Reshaping a minibinder against a PadR family regulator

The target is a PadR family transcriptional regulator from Bacillota, possibly a single domain of the full protein. Its binding site spans helices, loops and part of a strand, mixing aromatic rings and prolines with polar and charged side chains.

Target sequence: MYKNERNRQFPSKLSTTSFVKLYILHLLTEKSYYGNEIIDEIKSRLNNKWEPSPGMIYPLLRELEDNNYIHGWWQEPDKRSIRHYKITDIGYEHYKKIKLLYHSSLEDSLTIIKNTLKDIYKSK

Starting minibinder, 91 residues: MSYAKPLNRVKGMVAKASQQTDPKTAIPKVEPAMGFLGDVGHTYIEEFSPEVKKAYEDFLALQYDQAQTGKYTFDELAKATPDLVSKLENQ

All structures and mutation effects described here come from computational prediction, not from measurement. Each round mutates the current lead, the best binder so far, and is compared with it.

Round 1 combines p.Phe36His, p.Gly38Tyr and p.Glu57Trp, and predicted affinity is much lower. On binder helix 2, Phe36 rests against target Asn36, Pro54 and Tyr58, and Gly38 grazes target Ile82; on helix 3, Glu57 meets target Arg80. The variant cannot be placed reliably, and no single mutation can be blamed.

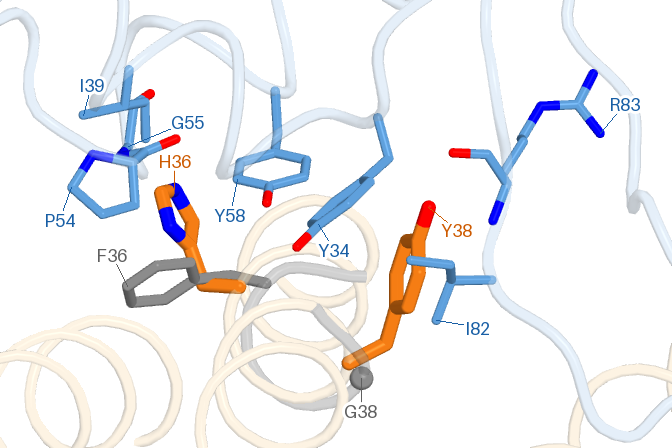
p.Phe36His and p.Gly38Tyr are overlaid on the lead's pose, with old side chains gray, new ones orange and target residues, including Pro54, Tyr58 and Ile82, blue. Each close-up shows one of several predicted models, with close polar atoms joined by dashes; the description keeps to bonds found in a majority of the models.

In round 2, p.Gly35Arg is computed to be strongly unfavorable. Binder Gly35, on helix 2, only brushes target Tyr58. No dependable pose emerges for arginine, though its long, positive side chain may fit poorly near target Arg62.

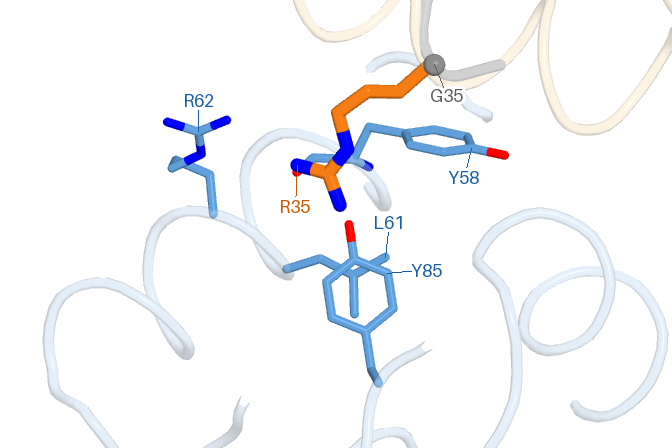
p.Gly35Arg is overlaid near target Tyr58, Arg62 and Tyr85.

Round 3 tries p.Gly35Glu, and the modelled interaction gets stronger. Glutamate lies against target Tyr58, probably covering ring surface that glycine, with no side chain, leaves exposed. This variant becomes the current lead.

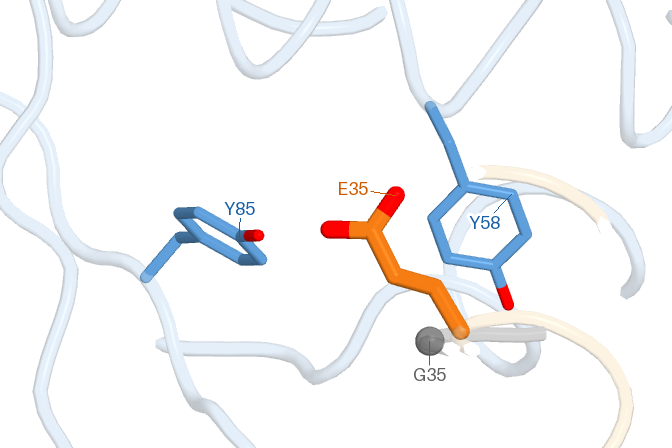
p.Gly35Glu is shown with target Tyr58 and Tyr85.

Round 4 brings p.Asp39Leu, p.Thr43Leu and p.Asp58Thr, with a large negative predicted effect. Binder Asp39, on helix 2, hydrogen-bonds to target Tyr58 and the backbone of target Gly35 and Asn36, whereas binder Thr43 and Asp58 make only glancing contacts. Leucine's side chain cannot form those bonds, a plausible cause, although the variant's placement is uncertain and the mutations are not separated.

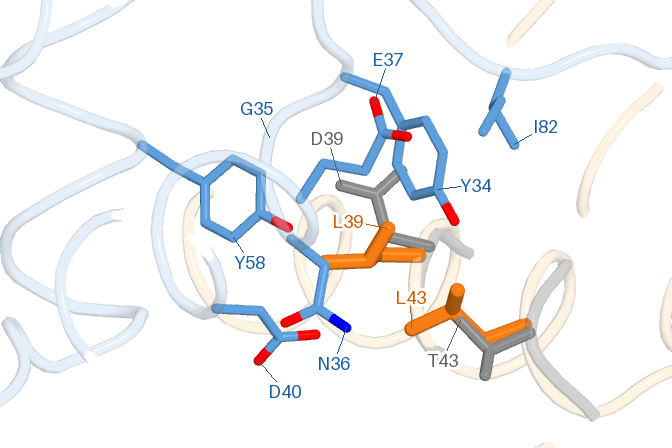
p.Asp39Leu and p.Thr43Leu are overlaid near target Tyr34, Gly35, Asn36 and Tyr58.

With p.Ala67Glu in round 5, predicted affinity falls sharply. Binder Ala67, on helix 3, sits against target Trp74. The variant has no trustworthy pose, but a larger, charged group may be a poor substitute for a methyl beside that ring.

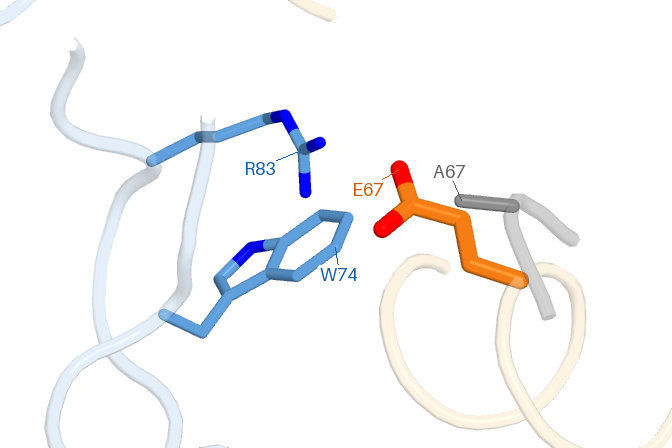
p.Ala67Glu is overlaid near target Trp74 and Arg83.

Round 6 joins p.Phe36Glu, p.Glu57Tyr and p.Ala61Trp, and is heavily disfavored by the calculation. A charge replaces the ring of binder Phe36, while bulky aromatics replace two helix 3 residues touching target Arg80. Lost packing or crowding could be responsible, but there is no reliable model to distinguish them.

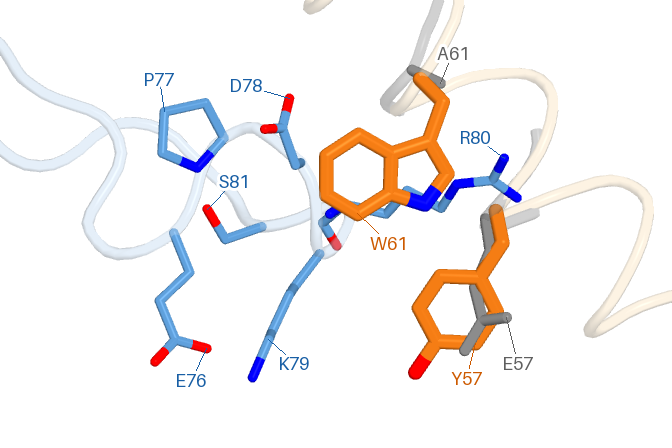
p.Ala61Trp and p.Glu57Tyr are overlaid near target Lys79, Arg80 and Ser81.

Round 7 makes p.Arg9Lys, and the modelled interaction gets much weaker. Binder Arg9, on helix 1, leans on target Pro54. Lysine keeps the charge yet yields no settled pose, and the contacts do not explain so large an effect.

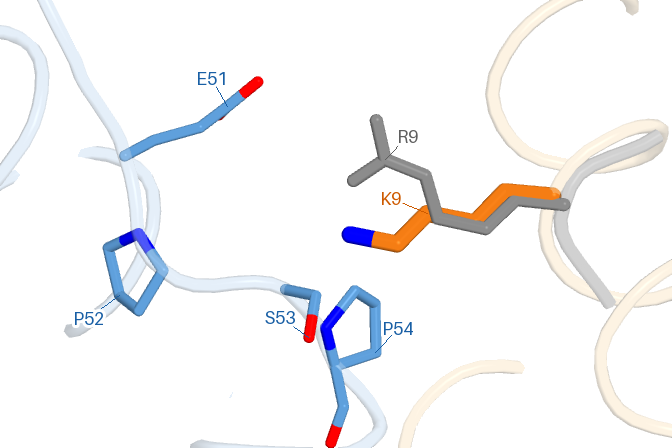
p.Arg9Lys is overlaid near target Glu51 and Pro54.

In round 8, p.Asp39Met and p.Ala61Asp are computed to be very unfavorable. Methionine cannot reproduce the hydrogen bonds of binder Asp39, and aspartate adds a charge where binder Ala61 touches target Arg80. The pose is unresolved, but as in round 4, losing Asp39 is a reasonable suspect.

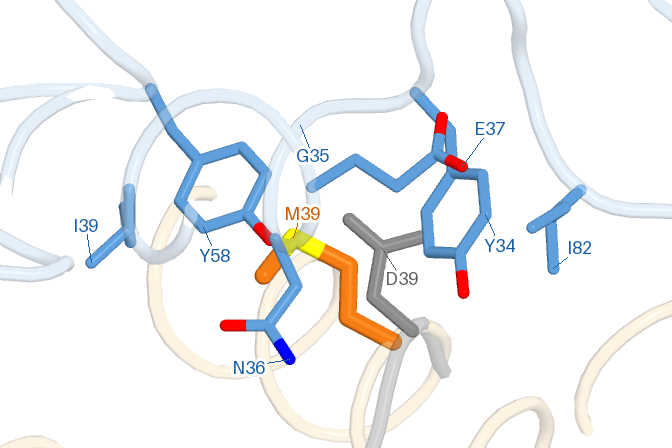
p.Asp39Met is overlaid near target Gly35, Asn36 and Tyr58.

Round 9 introduces p.His42Asp, and predicted affinity is far lower. Binder His42, on helix 2, nestles against target Tyr34 and Ile82. A short carboxylate probably covers these largely nonpolar surfaces less well than a ring, though its contacts cannot be assigned.

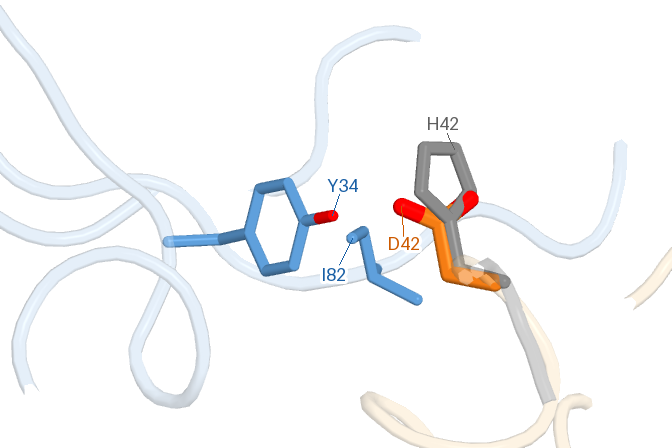
p.His42Asp is overlaid near target Tyr34 and Ile82.

For p.Glu31Arg and p.Leu60Glu in round 10, the predicted effect is strongly negative. On binder helix 2, Glu31 skims target Arg62, whereas the new arginine presses against it, bringing like charges together. On helix 3, Leu60 covers target Arg80 and Ser81, while glutamate keeps only the Arg80 contact. Repulsion and reduced packing may both contribute.

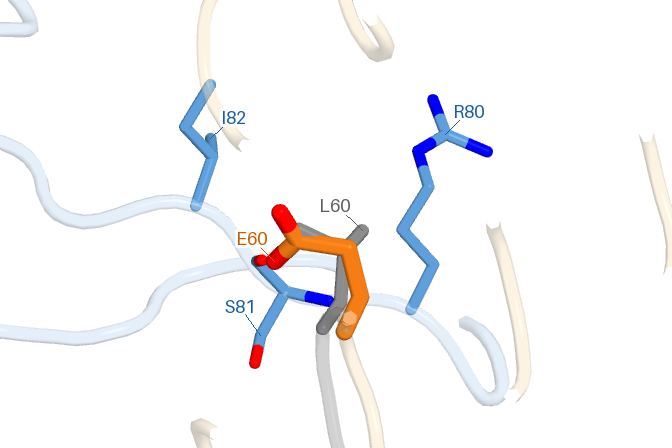
p.Leu60Glu is shown with target Arg80, Ser81 and Ile82.

Round 11 applies p.Arg9Tyr, p.Val40Asn and p.Tyr64Phe, and the modelled interaction weakens greatly. In the current lead, Arg9 meets target Pro54, Val40 on helix 2 grazes target Asn36, and Tyr64 on helix 3 lies against target Trp74 and Pro77. Without a credible pose, the lost charge, added amide and missing hydroxyl cannot be untangled.

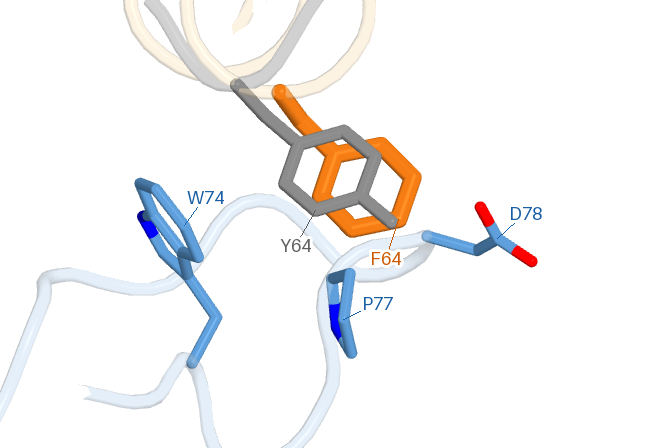
p.Tyr64Phe is overlaid near target Trp74 and Pro77.

Round 12 pairs p.Phe36Tyr with p.Thr43Val, leaving predicted affinity about the same. Tyrosine keeps the packing against target Pro54 and Tyr58 but not target Asn36, and valine, like threonine, hardly reaches the target. Salt bridges appear from binder Arg9 to target Glu51 and from binder Glu31 to target Arg62, without net benefit. Keeping a six-membered ring may explain the tolerance. The round 3 variant remains the current lead.

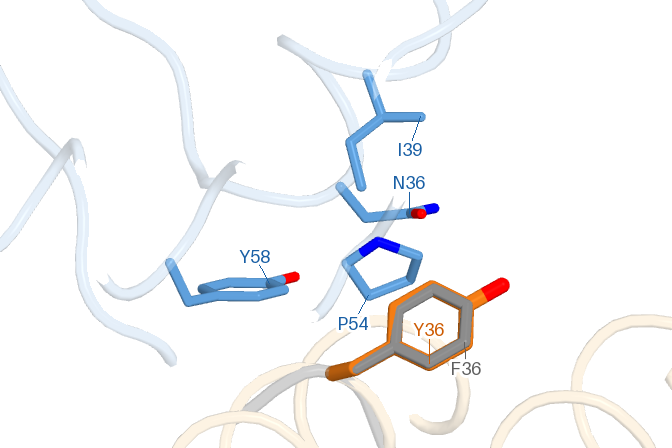
p.Phe36Tyr is shown with target Asn36, Pro54 and Tyr58.

In round 13, p.Glu35Ile is computed to be roughly neutral. Isoleucine retains the contact with target Tyr58 and adds target Trp74 and Arg83, while several neighboring contacts shift. Negative charge therefore seems unnecessary here, and extra contacts do not guarantee a gain. Glutamate stays.

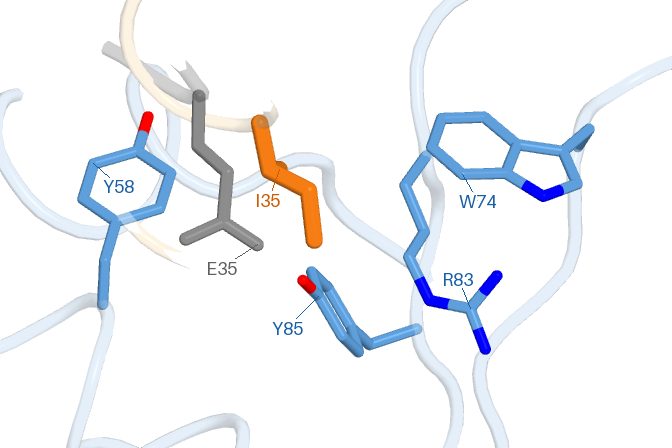
p.Glu35Ile is shown with target Tyr58, Trp74 and Arg83.

Round 14 combines p.Pro28Arg and p.Glu35Gln, and predicted affinity is higher. Binder Gln35 still lies against target Tyr58 and adds a hydrogen bond to target Tyr85. On helix 2, Arg28 just reaches target Arg62, where proline had no lasting contact. Binder Glu31 also forms a salt bridge with that target arginine, and binder Tyr64 trades target Pro77 for Lys79. Neither mutation can be credited alone, and both pass into the current lead.

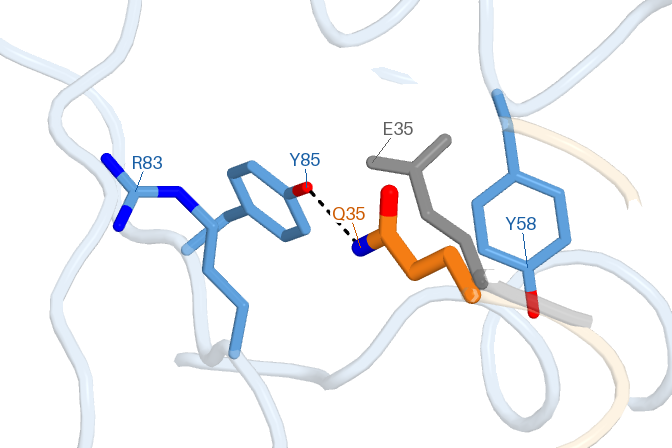
p.Glu35Gln is shown with target Tyr58, Arg83 and Tyr85.

With p.Thr43Lys in round 15, the modelled interaction is essentially unchanged. Binder Thr43, on helix 2, brushes target Tyr34 and Asn36, whereas lysine forms a salt bridge with target Asp40. The cost of shedding water, or a lost contact between binder Phe36 and target Asn36, may offset the bridge. Threonine is retained.

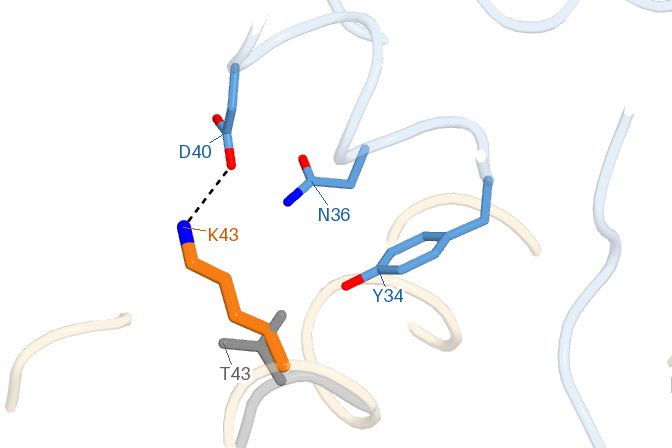
p.Thr43Lys is shown with target Tyr34, Asn36 and Asp40.

Round 16 brings p.Arg9Gln, p.Pro32Phe and p.Gln35Glu, and is favored by the calculation. On binder helix 2, Pro32 touches only target Pro59, while phenylalanine spreads across target Tyr58, Pro59 and Arg62. Binder Gln9 still meets target Pro54, and Glu35 keeps its contact with target Tyr58 and the hydrogen bond to target Tyr85. Binder Lys5 gains a salt bridge to target Glu51 as binder Glu31 loses its own. Broader aromatic packing is a plausible contributor, though it is not tested alone. All three mutations are kept.

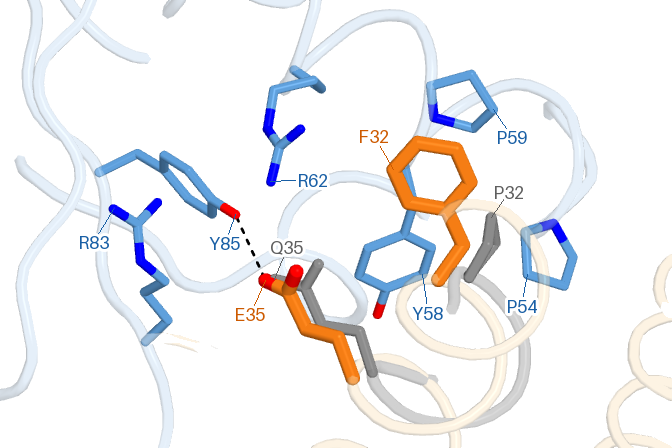
p.Pro32Phe and p.Gln35Glu are shown with target Tyr58, Pro59, Arg62 and Tyr85.

The round 16 variant is the best overall, with far higher predicted affinity than the start and a confidently modelled interface. It carries p.Arg9Gln, p.Pro28Arg, p.Pro32Phe and p.Gly35Glu.

Final sequence: MSYAKPLNQVKGMVAKASQQTDPKTAIRKVEFAMEFLGDVGHTYIEEFSPEVKKAYEDFLALQYDQAQTGKYTFDELAKATPDLVSKLENQ

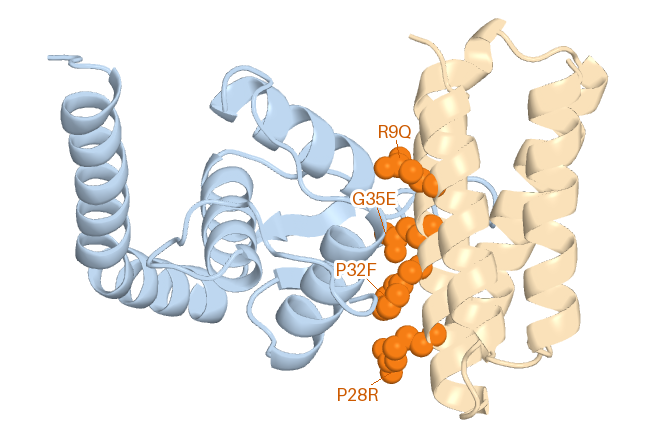
The whole final complex shows the target in pale blue and the binder in pale orange, with side chains that differ from the start as orange spheres.

Against this target, the predictions favor a binder whose helix 2 surrounds target Tyr58. They point to aromatic rings at binder positions 32 and 36, a medium-sized side chain such as glutamate or glutamine at 35, aspartate at 39 to hydrogen-bond with the target backbone, and histidine at 42. On the flanks, binder Gln9 and Met13 cover target Pro54, Lys5 pairs with target Glu51, and Leu60, Tyr64 and a small Ala67 fit against the target's loop residues from Trp74 to Ser81. Binder position 43 accepts valine or lysine without predicted gain.

The calculations disfavor arginine at binder position 35, lysine at 9, aspartate at 42 and glutamate at 67. Combined mutations suggest, less firmly, avoiding nonpolar replacements for Asp39, histidine or glutamate at 36, bulky rings at 57 and 61, and arginine at 31 together with glutamate at 60.